A nanobody against a bacterial Fic-like C-terminal domain protein

The starting design was a nanobody (VHH) that laid its three CDR loops across helices, loops and a strand of its target, a bacterial protein containing a filamentation induced by cAMP (Fic)-like C-terminal domain. All structures and outcomes here came from a prediction model, and real binding may differ. Residues are numbered sequentially along each chain, not by an antibody scheme.

Target sequence: MLQALCVALGEAIRNEPLTDPVTDPVTDQVARLLLALRGGASLKISELMGQLGLAHKATFRGNYLKPALAAGLVEMTDPESPNSPAQRYRLTQSGKRACVQVG

Starting nanobody: DVQLVESGGGLVQAGGSLRLSCAASGFTFSDEAMYWGRQAPGKGREWVSFISASGGHTAYASSVKGRFTISRDNAKNTLYLQMNNLKPEDTALYYCAKLLFDGDSISMSWGQGTQVTVSS

Predicted complex (target, then binder):
Amino acid sequence: MLQALCVALGEAIRNEPLTDPVTDPVTDQVARLLLALRGGASLKISELMGQLGLAHKATFRGNYLKPALAAGLVEMTDPESPNSPAQRYRLTQSGKRACVQVG
Amino acid sequence: DVQLVESGGGLVQAGGSLRLSCAASGFTFSDEAMYWGRQAPGKGREWVSFISASGGHTAYASSVKGRFTISRDNAKNTLYLQMNNLKPEDTALYYCAKLLFDGDSISMSWGQGTQVTVSS
Repeated sequence: MLQALCVALGEAIRNEPLTDPVTDPVTDQVARLLLALRGGASLKISELMGQLGLAHKATFRGNYLKPALAAGLVEMTDPESPNSPAQRYRLTQSGKRACVQVG
Repeated sequence: DVQLVESGGGLVQAGGSLRLSCAASGFTFSDEAMYWGRQAPGKGREWVSFISASGGHTAYASSVKGRFTISRDNAKNTLYLQMNNLKPEDTALYYCAKLLFDGDSISMSWGQGTQVTVSS
């Protein structure tokens, strides 16, 4: 129940004249990723996968991370080293606004 | 194969403007966030600007904010960087980039770059 509310609310509220209800809907997976990063968290893939209950990195990267990065809702802390084992991910300002209230 | 081809660089006086283009192919451009980066002589590569896949969200390095504008035309598979009020410190090789997801890794795919030289 949280997926559309967390991200879609943020975008719909901010994009009034250009907002199309069918453009860039947020999946359940992306909404859950944003919630895991709320409160200013900066987490590694392993920590995020643990919180999300995921066993396979390909699932996390394809269904969670890639679309969140593409939408500008999540960012790498070290984008110049995208494959670093020390890489962490955090919400952007857009991601924070999209996840304004779910609780 | 991802291909990113930058153009629009050149020699310009301080205070001038240039518009860079990045022609993209080999992937679904409208599904991907895009980046501009630059590398000044003797320095490492630095991030310049970001645009989301839809174009709805942009971000800029503090050194260029207010002077540079990133945009994209998803129908033409083209990324742009409008650079206004150029300064000598903006002299650099400018690259567009996207993330590349290999099943085991994440990397950056960069173009070859276009040279911008700002004279005082």

In CDR1, Glu32 formed a salt bridge with target Lys66, and Ala33 rested on target Ala70. In CDR2, Phe50 and Ser52 lay against target Gly72 and Ala71, Ala53 shared a main-chain hydrogen bond with target Ala70, and Ser54 and His57 hydrogen-bonded to target Asp24 and Ser94. In CDR3, Leu99 met target Leu69 and Met76, Phe101 covered target Lys66 and Leu69, and Gly103 and Asp104 made backbone hydrogen bonds to target Arg61. Ile106 sat against target Pro82 and paired its backbone with that of target Asn83. Each trial edited the best nanobody so far, called the parent sequence, and was compared with it.

The first trial put proline in place of Leu99 and aspartate in place of Gly103, and the modelled interface deteriorated. No reliable pose emerged. Proline removes a backbone NH as well as the side chain that had reached target Leu69 and Met76, which may have unsettled CDR3, though the two edits were not separated.

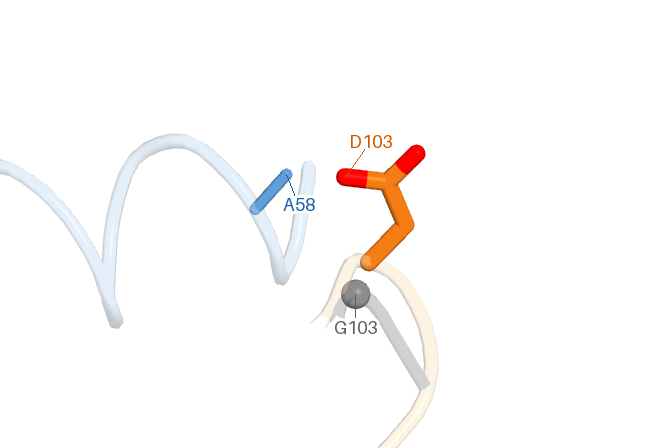
Aspartate in place of Gly103 near target Ala58, with the old side chain gray, the new one orange and target residues blue. Each close-up shows one of several predicted models, with close polar atoms joined by dashes; the description keeps to bonds found in a majority of the models.

Valine in place of Ser52, with tryptophan in place of Ser105, was disfavored by the calculation. Ser52 had fitted against target Ala71, while Ser105 had only grazed target Arg61 and Asn83. Both edits traded a small polar group for hydrophobic bulk, but the variant's placement was too uncertain to show which mattered.

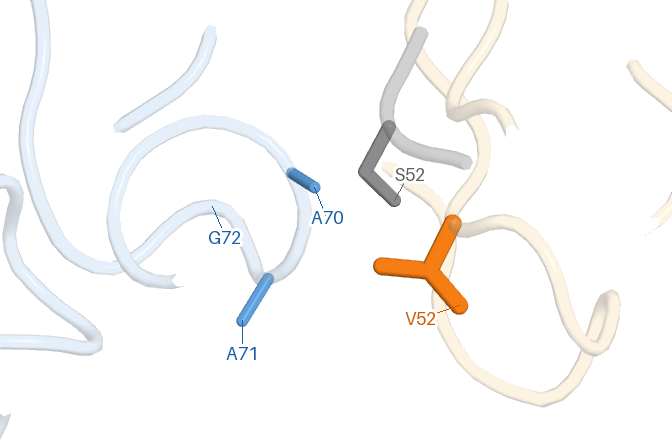
Valine in place of Ser52, with target Ala70, Ala71 and Gly72.

With glycine in place of Ala33 and aspartate in place of Ser105, the third trial came out far ahead in the prediction and became the parent sequence. Gly33 kept only a light touch on target Ala70, and Asp105 merely brushed target Arg61, so the contacts did not explain the gain. Losing a methyl group may have eased the fit against the helix, or the added negative charge may have suited the arginine.

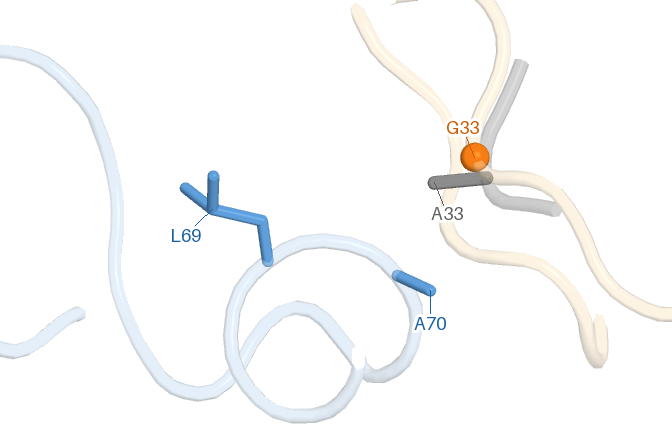
Glycine in place of Ala33, with target Leu69 and Ala70.

Glycine in place of Ala53 and glutamine in place of Leu99 gave a design predicted to bind far worse. It had no dependable pose. Glycine could have loosened the backbone that bonded to target Ala70, and glutamine brought a polar amide to a hydrophobic patch around target Met76.

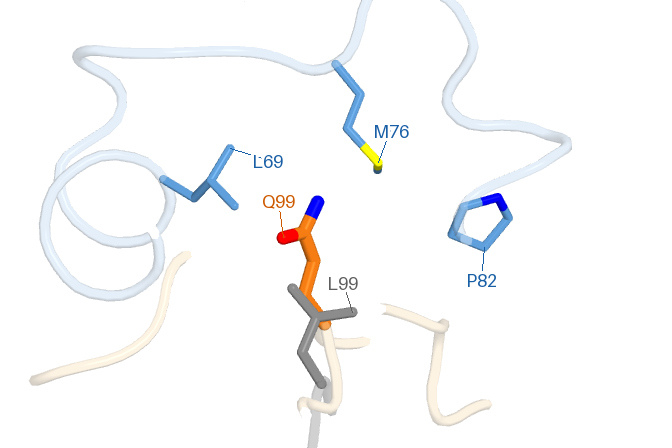
Glutamine in place of Leu99, with target Leu69, Met76 and Pro82.

The fifth trial, histidine in place of Tyr35 and arginine in place of Ser107, scored below the parent sequence. Tyr35 had leaned on target Met76, whereas the smaller, more polar histidine found no steady partner. Arginine, like the serine before it, hardly reached target Pro82, so the lost methionine contact was the more visible cost.

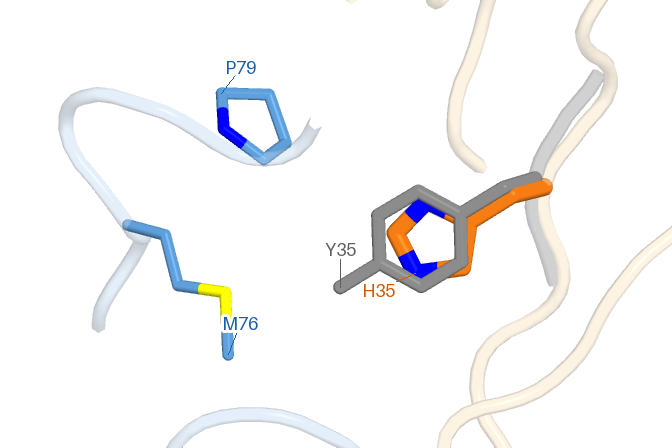
Histidine in place of Tyr35, with target Met76 and Pro79.

When tyrosine stood in place of His57, the modelled interface improved, and the edit was carried forward. Histidine had touched target Gly72 and Ser94 and hydrogen-bonded to the serine. Tyrosine kept the glycine contact, lay against target Thr92 and hydrogen-bonded to target Glu75 instead. Its longer reach probably helped by offering a good hydrogen-bond donor to a carboxylate while the ring covered the neighboring loop residues.

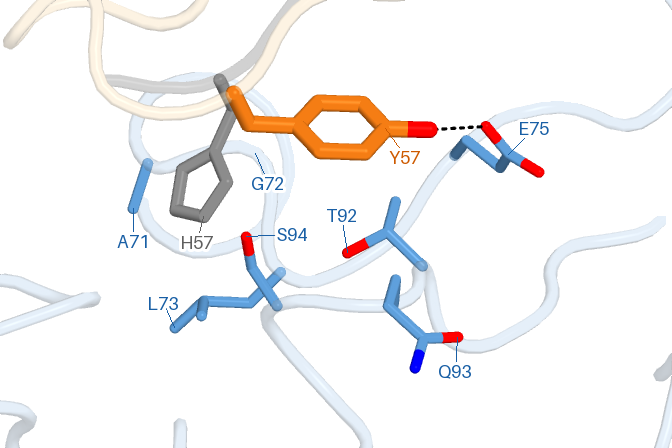
Tyrosine in place of His57, with target Gly72, Glu75, Thr92 and Ser94.

Serine in place of Ala53, combined with asparagine in place of Tyr57, came out behind in the prediction. Ser53 preserved the main-chain bond to target Ala70. Asn57 hydrogen-bonded to target Ser94 and the backbone of target Ala71, but gave up the tyrosine's contacts. Elsewhere, binder Tyr35 and Trp47 lost their packing against target Met76 and Glu80. The new hydrogen bonds apparently did not repay these losses.

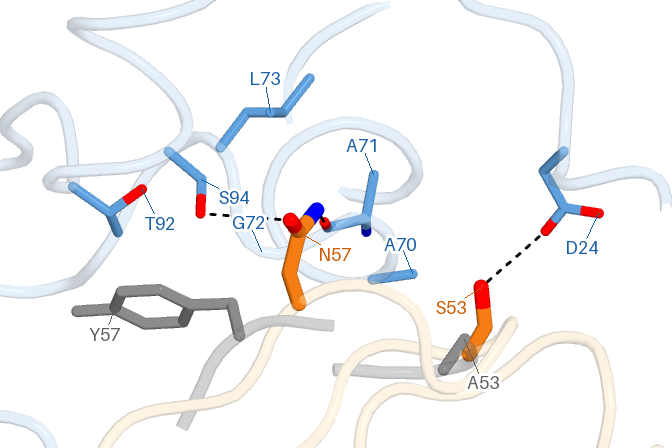
Asparagine in place of Tyr57 and serine in place of Ala53, with target Ala70, Ala71, Gly72, Thr92 and Ser94.

The eighth trial set leucine in place of Gly33 and tryptophan in place of Ile106, and was strongly disfavored by the calculation. Gly33 had sat near target Ala70, and Ile106 had lain against target Arg61 with a backbone hydrogen bond to target Asn83. Either enlargement could have crowded the interface, but there was no trustworthy pose to confirm it.

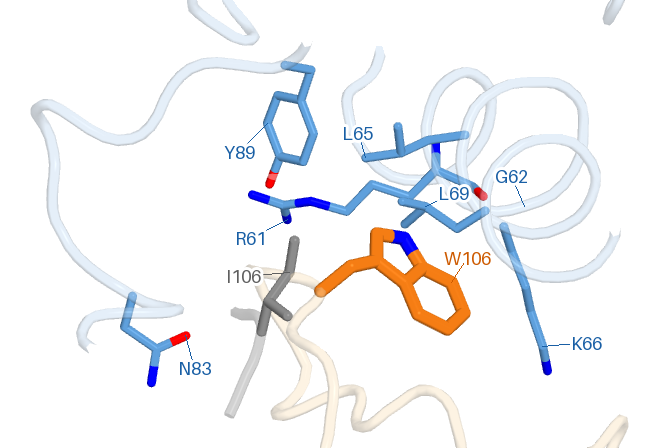
Tryptophan in place of Ile106, with target Arg61, Leu65, Asn83 and Tyr89.

Threonine in place of Ile106 was predicted to bind worse. It retained the backbone bond to target Asn83, touched target Pro82 and exchanged packing against target Arg61 for a hydrogen bond. This suggested that isoleucine's hydrocarbon surface was worth more here than a polar bond, for which both partners must shed water.

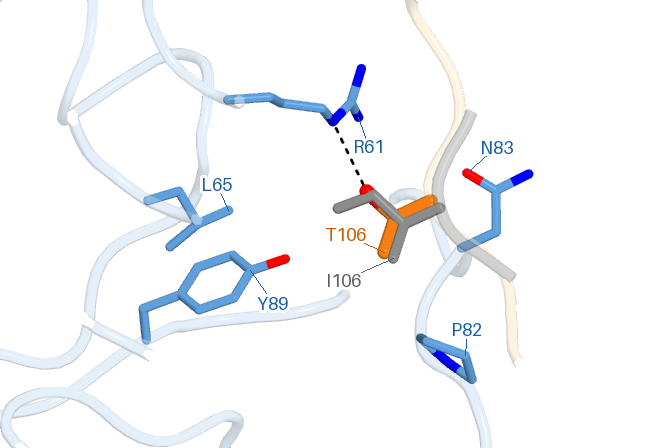
Threonine in place of Ile106, with target Arg61, Pro82 and Asn83.

Threonine in place of Ser107 left the prediction essentially unchanged and was not kept. Both residues only skimmed target Pro82, and a new contact between binder Asp105 and target Asn83 brought no evident benefit.

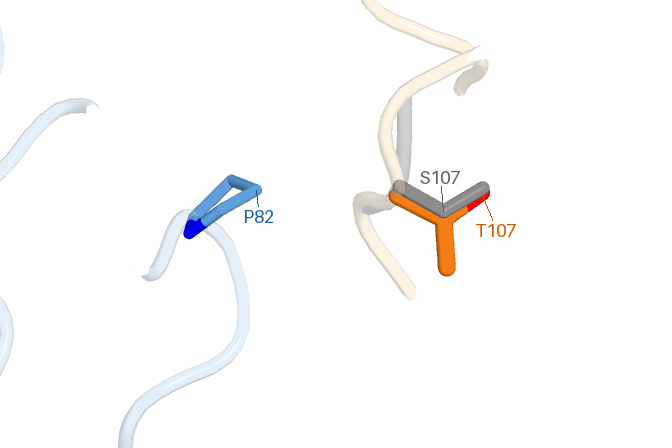
Threonine in place of Ser107, beside target Pro82.

In the eleventh trial, with threonine in place of Ser52, the modelled interface deteriorated sharply. One added methyl group, on a residue that had nestled against target Ala71, left the nanobody without a reliable pose. Threonine and the earlier valine both branch at the beta carbon, so this site probably lacked room for such a branch.

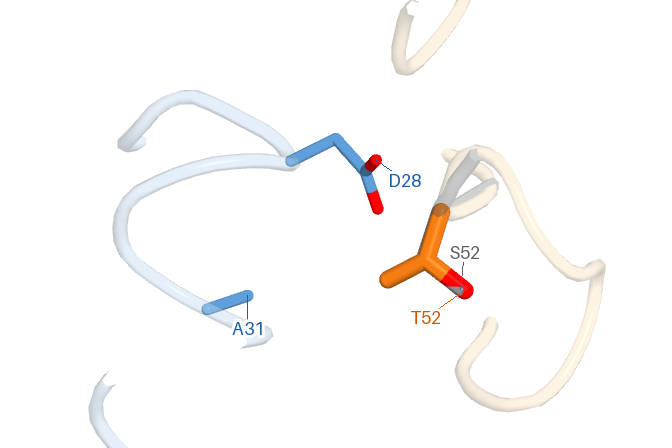
Threonine in place of Ser52, with the old binder laid onto the new pose and target Asp28 and Ala31 drawn.

A variant with phenylalanine in place of Leu99 and glycine in place of Ser107 scored far below the parent sequence. Its position on the target was uncertain. A rigid ring may not have fitted where leucine met target Met76, or glycine may have made CDR3 too flexible near target Pro82.

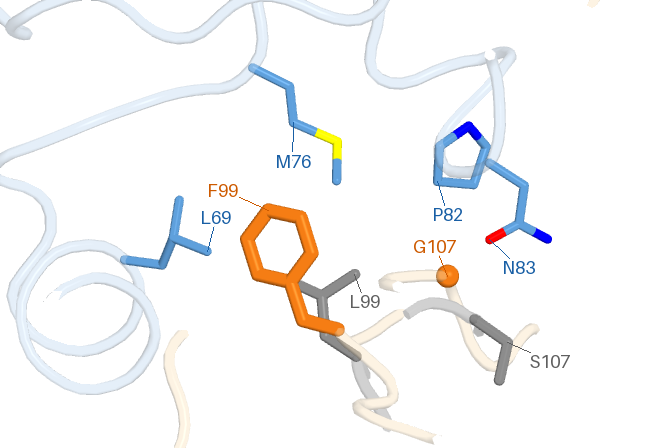
Phenylalanine in place of Leu99 and glycine in place of Ser107, with target Leu69, Met76, Pro82 and Asn83.

The calculation disfavored histidine in place of Asp105. Both residues made only glancing contact with target Arg61 and Asn83, which left the result unexplained. The loss of negative charge near the arginine was one possible cause.

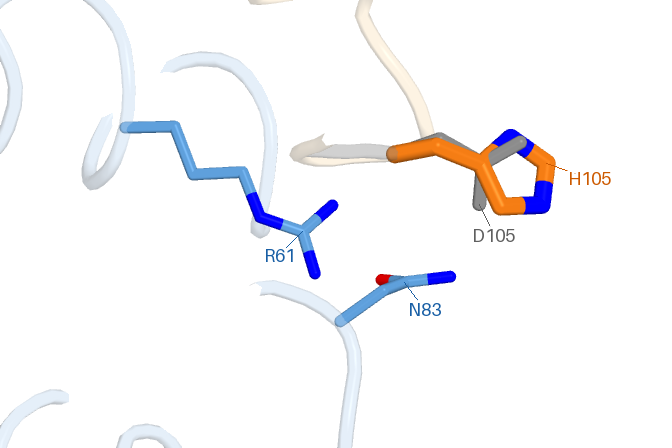
Histidine in place of Asp105, with target Arg61 and Asn83.

Threonine in place of Ser54 scored about level with the parent sequence, which was retained. By this stage Ser54 scarcely reached target Asp24, and threonine did likewise. The extra methyl group seemed to find room at this edge of the interface.

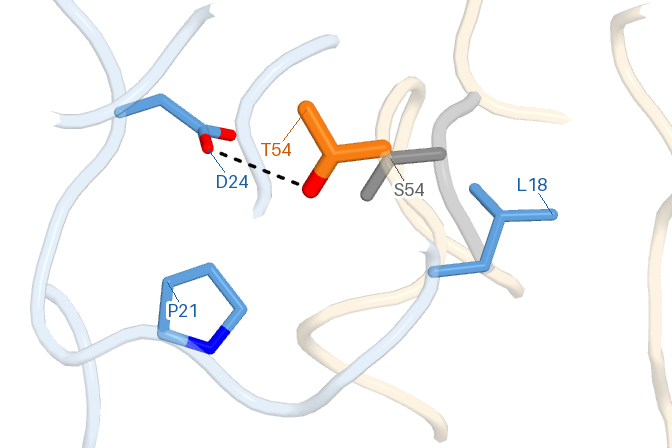
Threonine in place of Ser54, with target Leu18, Pro21 and Asp24.

The fifteenth trial paired aspartate in place of Glu32 with threonine in place of Ile106, and came out behind in the prediction. Glu32 was by then only loosely in touch with target Lys66, and aspartate grazed target Lys66 and Ala70. Thr106 again hydrogen-bonded to target Arg61, while binder Leu99 gained contact with target Pro82. Since Thr106 had been disfavored alone, it could have accounted for the result.

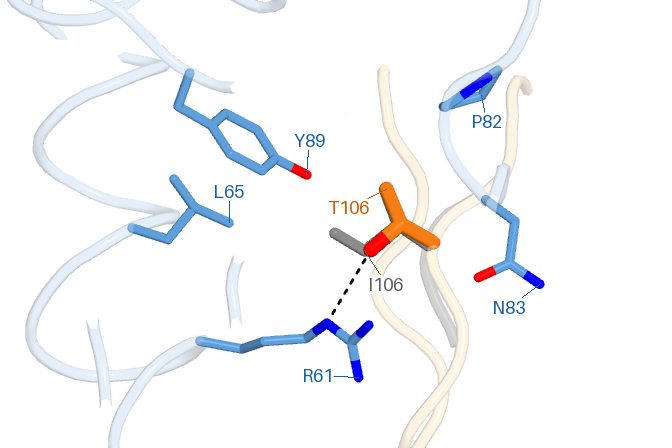
Threonine in place of Ile106, with target Arg61, Leu65, Pro82, Asn83 and Tyr89.

With leucine in place of Gly33 and histidine in place of Phe50, the nanobody was predicted to bind worse. Leucine reached target Leu69, but histidine lost the phenylalanine's contact with target Gly72 and only brushed target Pro79. Binder Tyr35 and Ser52 also came away from target Met76 and Ala71. The leucine may have propped the surfaces apart, or the smaller ring may have covered the glycine poorly.

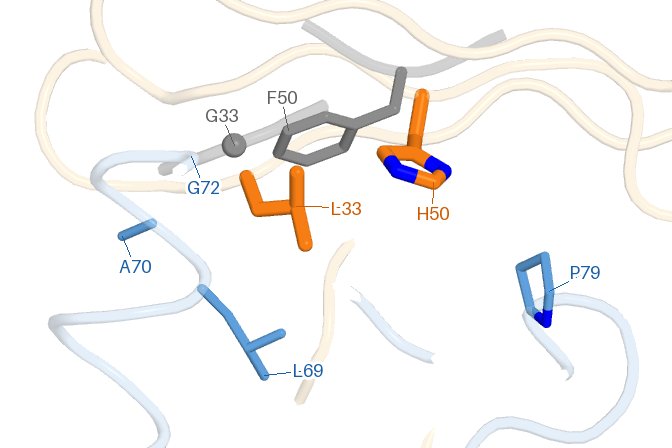
Leucine in place of Gly33 and histidine in place of Phe50, with target Leu69, Ala70, Gly72 and Pro79.

Valine in place of Ala53 made little difference to the prediction and was not adopted. It kept the main-chain bond to target Ala70 and added packing against that residue, which suggested that the backbone did most of the work here.

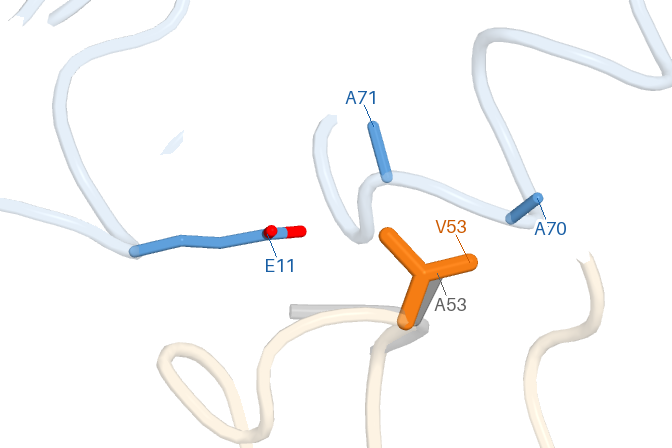
Valine in place of Ala53, with target Glu11, Ala70 and Ala71.

Aspartate in place of Gly103, together with glycine in place of Asp105, was favored by the calculation, and both edits were kept. Each position remained at the fringe of target Arg61, and binder Asp104 actually lost its backbone bond to that residue, so the contacts offered no explanation. Swapping the acid and the glycine preserved the loop's charge and may have allowed a more comfortable turn. Asp103 had also appeared in the first trial, which made proline the likelier cause of that setback.

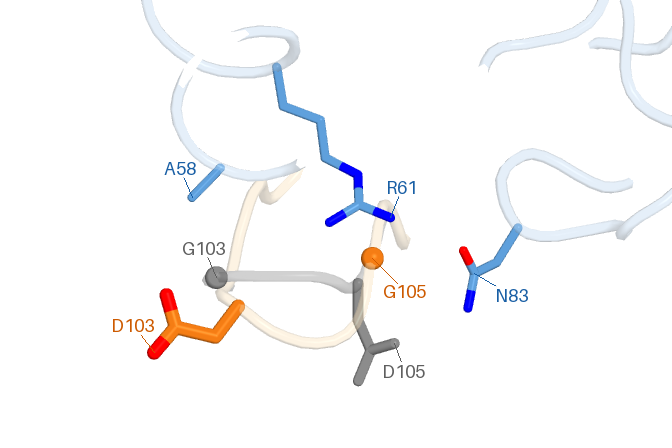
Glycine in place of Asp105 and aspartate in place of Gly103, with target Ala58, Arg61 and Asn83.

This design was the best overall. It had a confidently modelled interface and was predicted to bind far better than the start, from which it differed by glycine in place of Ala33, tyrosine in place of His57, aspartate in place of Gly103 and glycine in place of Ser105.

Final nanobody: DVQLVESGGGLVQAGGSLRLSCAASGFTFSDEGMYWGRQAPGKGREWVSFISASGGYTAYASSVKGRFTISRDNAKNTLYLQMNNLKPEDTALYYCAKLLFDDDGISMSWGQGTQVTVSS

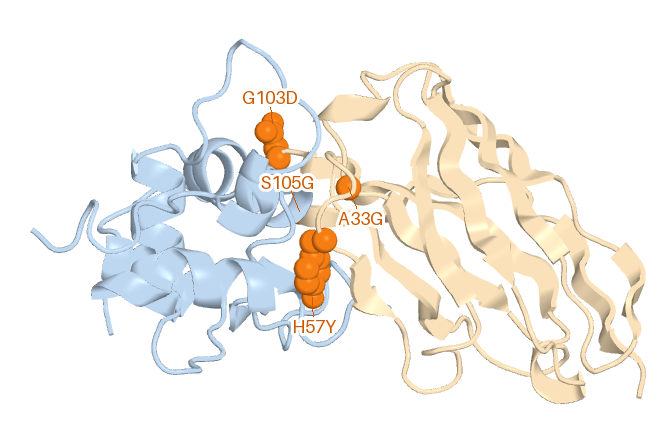
The whole final complex, with the target pale blue, the binder pale orange and the side chains that differ from the start as orange spheres.

The predictions favored a binder that covered this target with aromatic and aliphatic side chains: Tyr35 and Leu99 on target Met76, Phe50 on target Gly72, framework Trp47 on target Pro79 and Glu80, Phe101 on target Arg61 and Lys66, and Met108 on target Pro82, although the last three were never varied. Single edits supported tyrosine at binder position 57, reaching target Glu75, isoleucine at 106, against target Arg61 and Pro82, and a small, unbranched serine at 52, against target Ala71. Main-chain bonds from binder positions 53 and 106 to target Ala70 and Asn83 completed the fit.

Less directly, the predictions favored glycine at binder position 33 and an acidic CDR3 turn near target Arg61, and they tolerated modest changes at binder positions 53, 54 and 107. They argued against beta branching at 52, a small polar residue at 106 and histidine at 105. On the weaker evidence of paired edits, they also disfavored bulk at 33 and the replacement of Tyr35, Phe50 or Leu99.